A histidine sat on a loop in the middle of our site, with a leucine and arginines along the same loop and helices close by. The target was D,D-heptose 1,7-bisphosphate phosphatase from Bacteroidota, and the binder was a 65-residue minibinder. Every structure and every shift in binding described here came from computation, and none from experiment.

The target sequence was: MGLSNWGVNQEWTLFLDRDGVINERIFGGYVLRWEEFHFLPGVIDGLAYIEGKIGRIIVVTNQQCVALGKISREDVERIHDLMRAEIERQGGRVNAVYTAIERKGDRLSRRKPHASMALEAQRDFPEIDFAKSIMVGDTDTDLQFGQALGMRTVLIESEERVTVRADFRCKSLNTFLSAL

The binder began as: MNEEERRIIRALERLLAALERRRGSDDGSPAEKKELFLAESAVILLAYMVEQAAERRARRSGRSQ

The predicted pose of the binder on its target:
Amino acid sequence: MGLSNWGVNQEWTLFLDRDGVINERIFGGYVLRWEEFHFLPGVIDGLAYIEGKIGRIIVVTNQQCVALGKISREDVERIHDLMRAEIERQGGRVNAVYTAIERKGDRLSRRKPHASMALEAQRDFPEIDFAKSIMVGDTDTDLQFGQALGMRTVLIESEERVTVRADFRCKSLNTFLSAL
Amino acid sequence: MNEEERRIIRALERLLAALERRRGSDDGSPAEKKELFLAESAVILLAYMVEQAAERRARRSGRSQ
């Protein structure tokens, strides 16, 4: 299997998309309240399983609902605080969450596929080596984000049309994490 | 944000546009286009850092929004 030869250990960093990877995606909409946030099956258990096997777990997410006025920055941050608290309560960890709140098409937008949030993470965690990093997502923009920095890329299969080639494909984050 | 910070943001916008034009030219290799894309991403981060610094200054002055 290809994953064992990746040599994942404490020097490695896991970059995760939120929607469609950690939580159930709302087609045609946004998670605007904690009550609408539903962990995908196995995610909680998978993150607990890999605790201690990888050095850092970073979430990078595009949330243009903020720029569209559907939710405040503070409320998105509260959703992320609650997400992290539940993951930690169950034995897992998320070291940081980076959120691009700009709308699609804005100038100076930190949105994936721009690598800005990964560069921000490296500023905060200087030990991050992108060649020893994995981007897990469910869209072309997620894969492009990882590939711009030379990361390994993992596609979580969904109804989303994806044309960019990933290094590994699977049906869930838990399936991927179990294969490490 | 003060006028100096706004001036910096405008300069970063101009730099981003120039990088985008260069990356969009027909004569670049895939490797060159990748490097220019990373430069664009870094410019965007710089703009964000300027905005963060402005927000921190506003909090110290008690003008929280």

That histidine was H114, and the binder's second helix lay across it, with F37 and I44 on either side. Along this helix, K34 and L38 met the target's A148, S41 hydrogen-bonded to A115 and S116, and L45 rested on L119 and E120. Farther on, Y48 lay against R110 and E120, and E55 paired with R73. From the binder's first helix, E13 and L16 touched the target's L108.

Each variant was built on the best design so far, the parent. In what follows, mutated positions are always the binder's.

We begin with F37M and Y48H, which underperformed the starting design in silico. F37 had covered the target's P113, H114 and A148, but methionine kept only H114. H48 made hydrogen bonds to R110 and E120, while the binder's L38 slid from A148 and L149 onto L119. Losing the broad phenyl ring may have mattered, though neither mutation was tested alone.

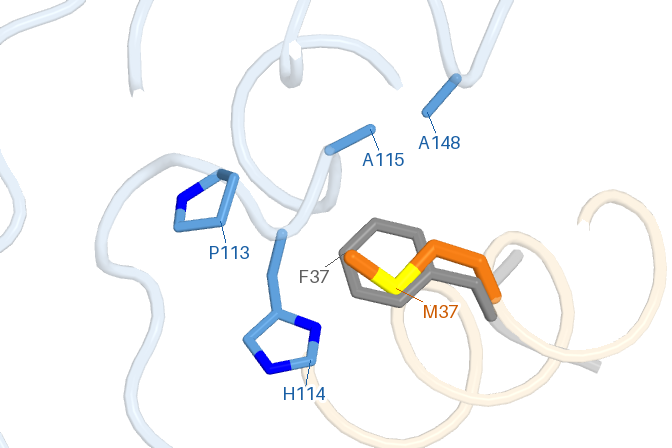
F37M near the target's P113, H114, A115 and A148, with the old side chain gray, the new one orange and target residues blue. Dashes in these pictures mark polar contacts in a single prediction; a bond that most other predictions lack is treated as absent in the text.

E20F with A47Y also underperformed. Position 20 had no lasting contact before or after. Tyrosine at 47 touched the target's L108 just as alanine had, but the binder's I44 lost that leucine, so the ring may have displaced a neighbor without reaching anything new.

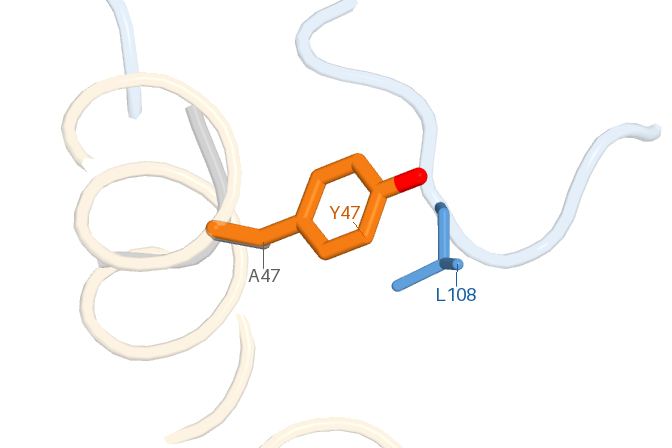
A47Y beside the target's L108.

E13Q and L45R together underperformed by a wide margin. Q13 stayed on the target's L108 but lost the backbone hydrogen bond to R107. R45 still reached L119 and bonded to its backbone, yet it left E120 and brought a positive charge close to R123, a plausible source of repulsion.

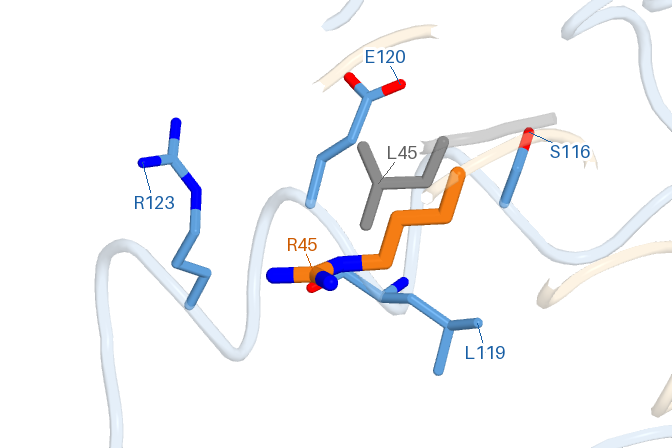
L45R with the target's S116, L119, E120 and R123.

The variant carrying E5D and A42E outperformed its parent in silico. Position 5 stayed clear of the target. Alanine at 42 had only grazed the target's L119, whereas glutamate lay against it, a small change that did not clearly explain the gain. Both mutations were carried forward.

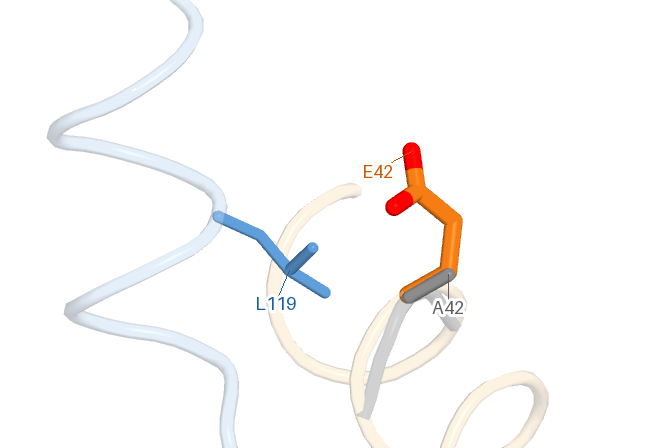
A42E next to the target's L119.

Next came E20K and E42H, which underperformed this new parent. Position 20 traded a faint touch on the target's R107 for one on H114, and histidine at 42 remained on L119. Elsewhere, the binder's L38 lost A148 and S41 lost its backbone bond to S116. Removing acids near an arginine-rich surface may also have cost something.

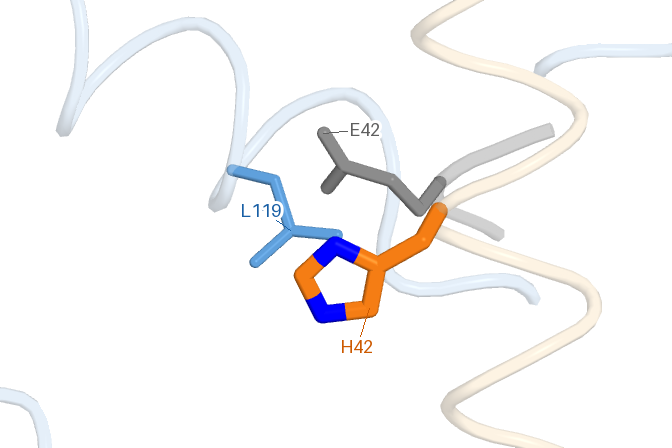
E42H next to the target's L119.

With E20W and F37Y, the design underperformed badly. Tryptophan lost the faint contact with the target's R107 and found no replacement. Y37 hydrogen-bonded to the backbone of P113 and H114, but it stopped packing against P113, and the binder's L38 left A148. As with methionine, the loss of the proline contact suggested that phenylalanine fitted this spot better.

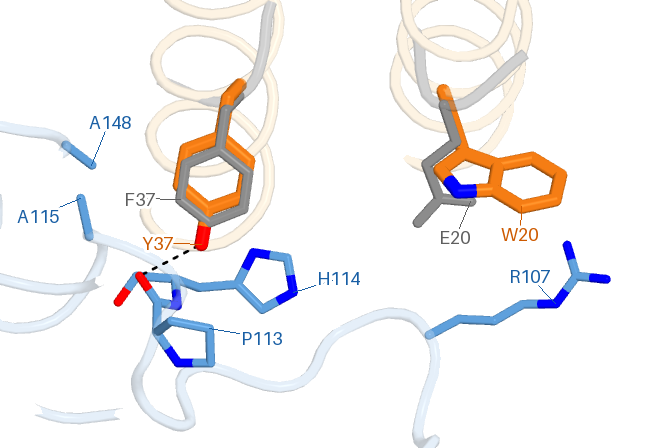
F37Y and E20W with the target's R107, P113, H114, A115 and A148.

E40D plus L45E fell far short of the parent in silico. Position 40 just brushed the target's H114 either way. E45 gained a hydrogen bond to S116 and a salt bridge to R123, but it also sat close to the negative E120. Either charge at 45 had thus met a like charge, which suggested why neutral leucine suited the position.

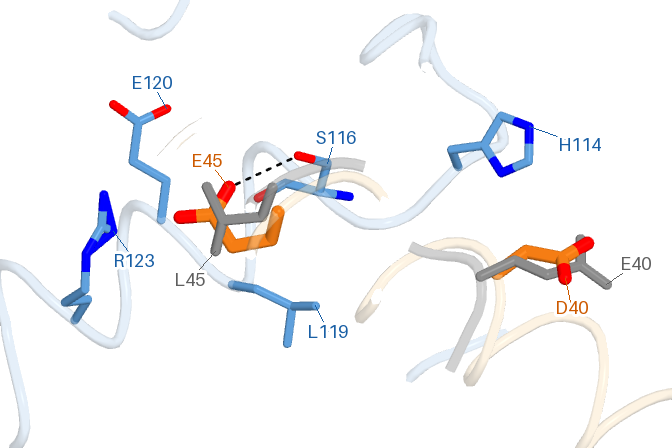
L45E and E40D with the target's H114, S116, L119, E120 and R123.

K34R with Y48H performed about level with the parent. Arginine replaced lysine's packing on the target's A148 with a hydrogen bond to its backbone. Histidine stayed against R110, as tyrosine had, and added a hydrogen bond there. Both may have been neutral, or they may have offset each other, and neither was kept.

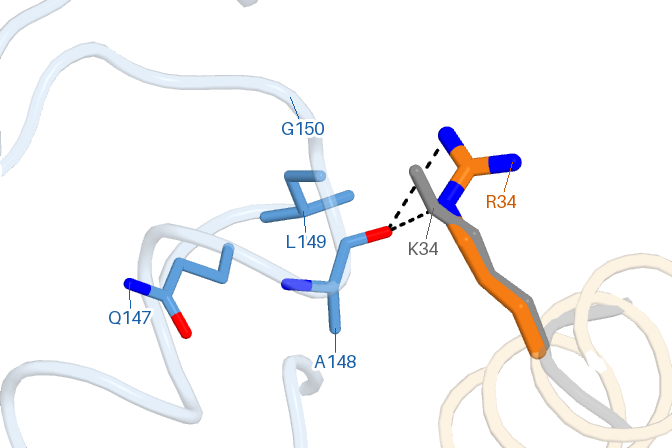
K34R near the target's Q147, A148, L149 and G150.

The pair L16A and S41M underperformed severely, and the complex could no longer be modelled reliably. In the parent, L16 had leaned on the target's L108, while S41 had nestled against A115 and bonded to its backbone. Methionine was probably too large there, although trimming the leucine could also have contributed.

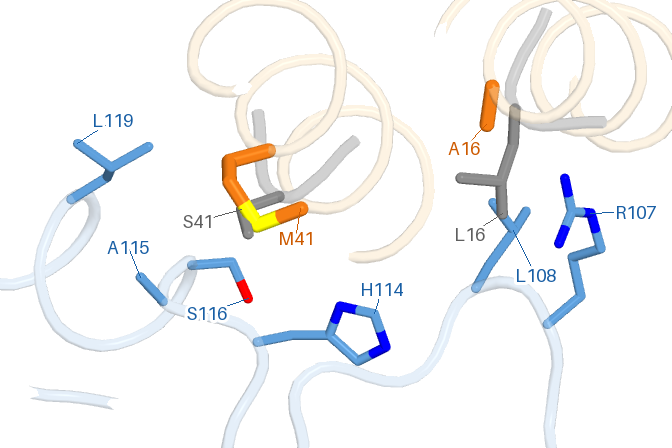
S41M and L16A with the target's R107, L108, H114, A115, S116 and L119.

When Y48H was combined with E42L, the variant underperformed. Leucine lay on the target's L119 as glutamate had, and H48 kept R110 while bonding to E120. The binder's L38, however, moved from A148 and L149 to L119, and S41 lost its backbone bond to S116. A slight shift of the helix may have outweighed the new hydrogen bond.

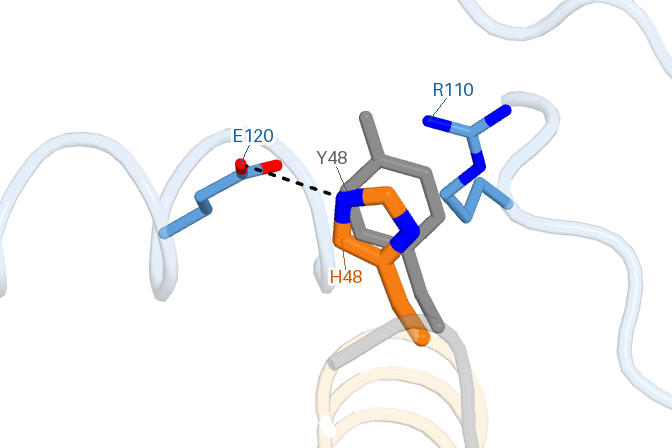
Y48H with the target's R110 and E120.

K34E and Y48L produced a large underperformance in silico. Where lysine had rested on the target's A148, glutamate only skimmed it and Q147. Leucine at 48 touched both R110 and E120, but offered neither a ring to lie against the arginine nor a polar group. Either mutation could have been responsible.

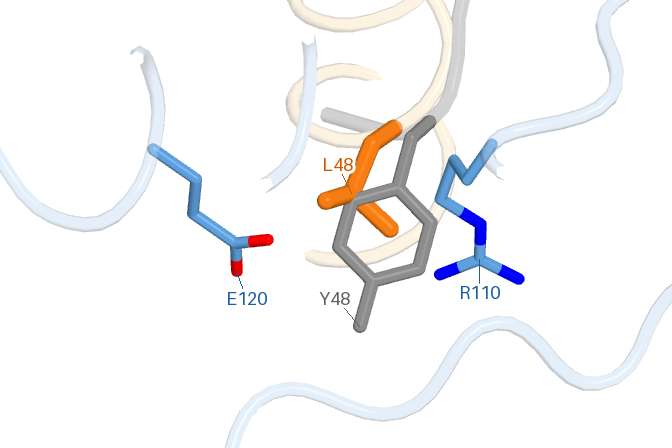
Y48L with the target's R110 and E120.

E40N together with L45I underperformed heavily, leaving no trustworthy binding pose. E40 had been marginal at the target's H114, whereas L45 had been seated on L119 and E120. Isoleucine branches nearer the backbone, so shape may have mattered as well as neutrality, though the charge lost at 40 could not be excluded.

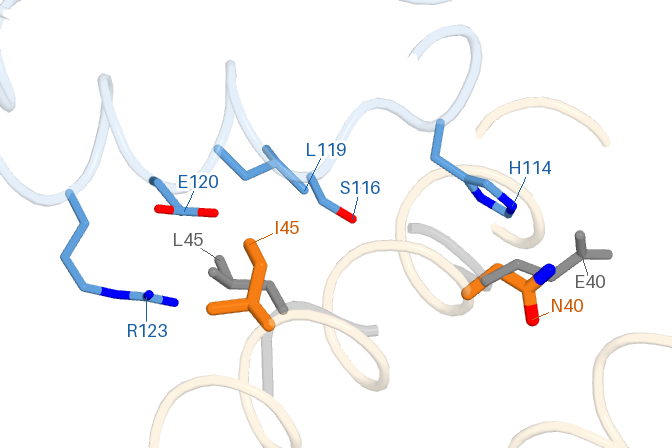
L45I and E40N with the target's H114, S116, L119, E120 and R123.

E35R and L46E outperformed the parent in silico. Position 35 never engaged the target, but position 46 went from no stable contact to a salt bridge with the target's R123. The binder's E42 now paired with R123 as well, L45 packed against it, and M49 shifted from R123 to E120. An acid one step along from 45 seemed able to reach the arginine without crowding E120. This variant, with both mutations, became the parent.

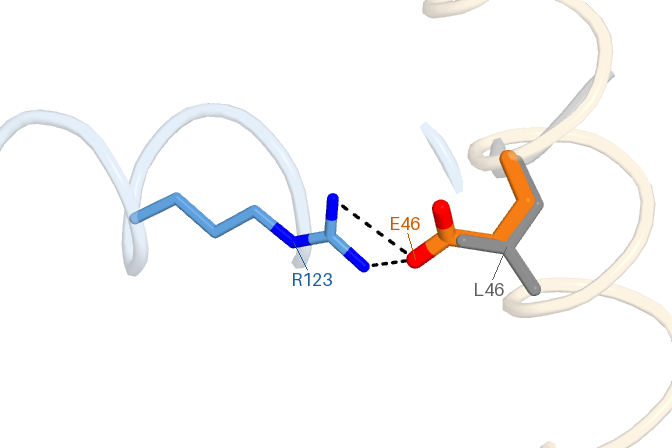
L46E beside the target's R123.

Introducing E42V and E46R made the design underperform sharply, with no dependable pose. Both glutamates had been paired with the target's R123. Valine could not make that interaction, and arginine would be expected to repel it, so the result fitted a preference for negative charge here.

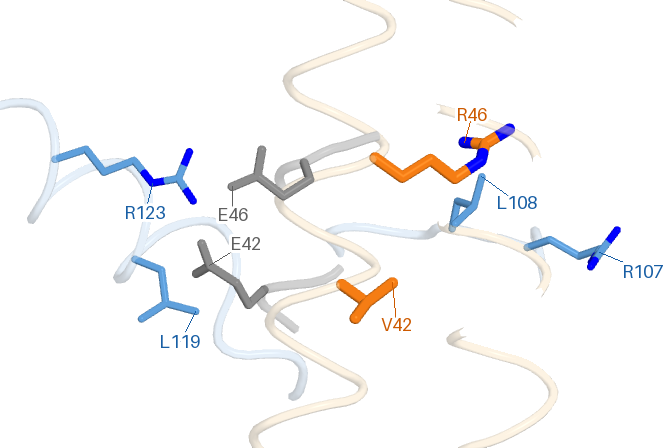
E46R and E42V, with the variant laid onto the earlier design's pose, and the target's R107, L108, L119 and R123.

S41Y with Y48D likewise underperformed by a long way, and its placement on the target was uncertain. Tyrosine, like methionine, probably overfilled the space that serine had occupied against the target's A115. Aspartate also removed the ring from R110 and may have put a negative charge near E120.

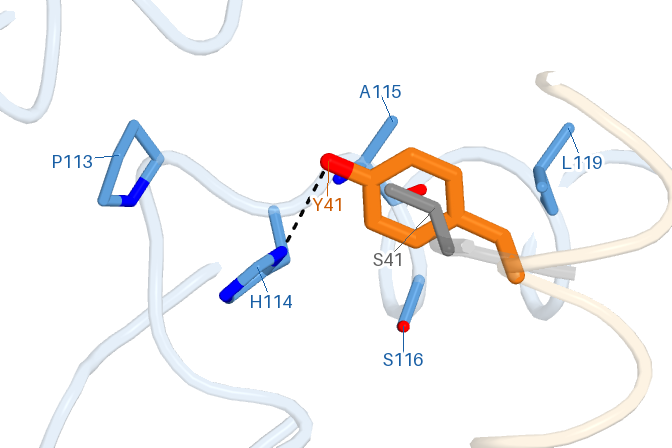
S41Y with the target's P113, H114, A115, S116 and L119.

K34N combined with E42A outperformed the parent in silico. Asparagine both packed on the target's A148, as lysine had, and hydrogen-bonded to its backbone, as arginine had. Alanine at 42 gave up the salt bridge to R123 and scarcely touched L119, while the binder's S41 gained packing on H114. The credit could not be divided, but with E46 present, an acid at 42 was evidently dispensable. Both changes were kept.

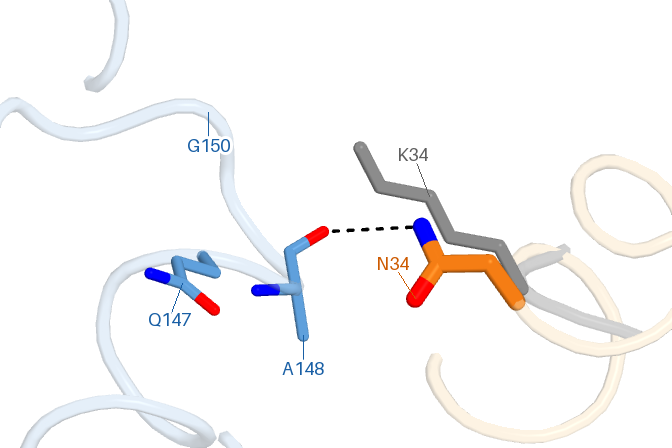
K34N near the target's Q147, A148 and G150.

That variant was the best overall, and it far outperformed the starting design in silico, with a confidently predicted interface. It carried E5D, K34N, E35R and L46E, and position 42 had returned to alanine.

Its sequence was: MNEEDRRIIRALERLLAALERRRGSDDGSPAEKNRLFLAESAVILEAYMVEQAAERRARRSGRSQ

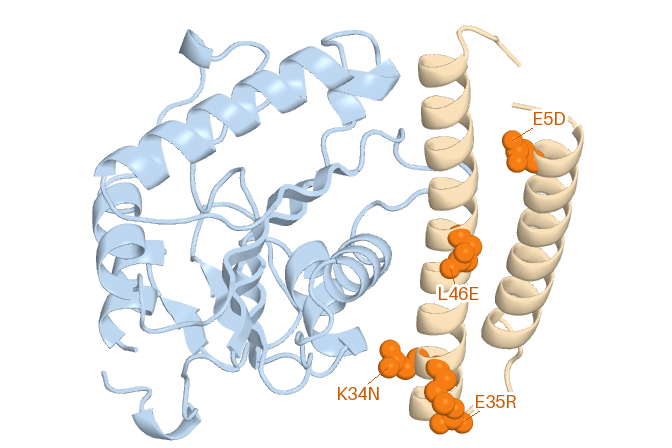
The whole final complex, with the target pale blue, the binder pale orange and the side chains that differ from the start as orange spheres.

So what did this target want? Bearing in mind that mutations always came in pairs, the predictions favored a closely fitted second helix. That meant phenylalanine at 37 over the target's P113, H114 and A148, a small serine at 41 against A115 and S116, and leucine at 45 on L119 and E120. They favored a ring at 48 against R110, with tyrosine retained and histidine tolerated in one pairing. At the edges, they favored an acid at 46 for R123 and an asparagine at 34 for A148.

The binder's L38 on A148 and L149, and I44 along the L108 loop, supported that core, while E20 and E55 formed salt bridges to R107 and R73. None of L38, I44 or E55 was varied.

The predictions disfavored variants with bulk at 41, charge or early branching at 45, or a positive residue facing R123. New hydrogen bonds tended not to pay when the surrounding packing was lost.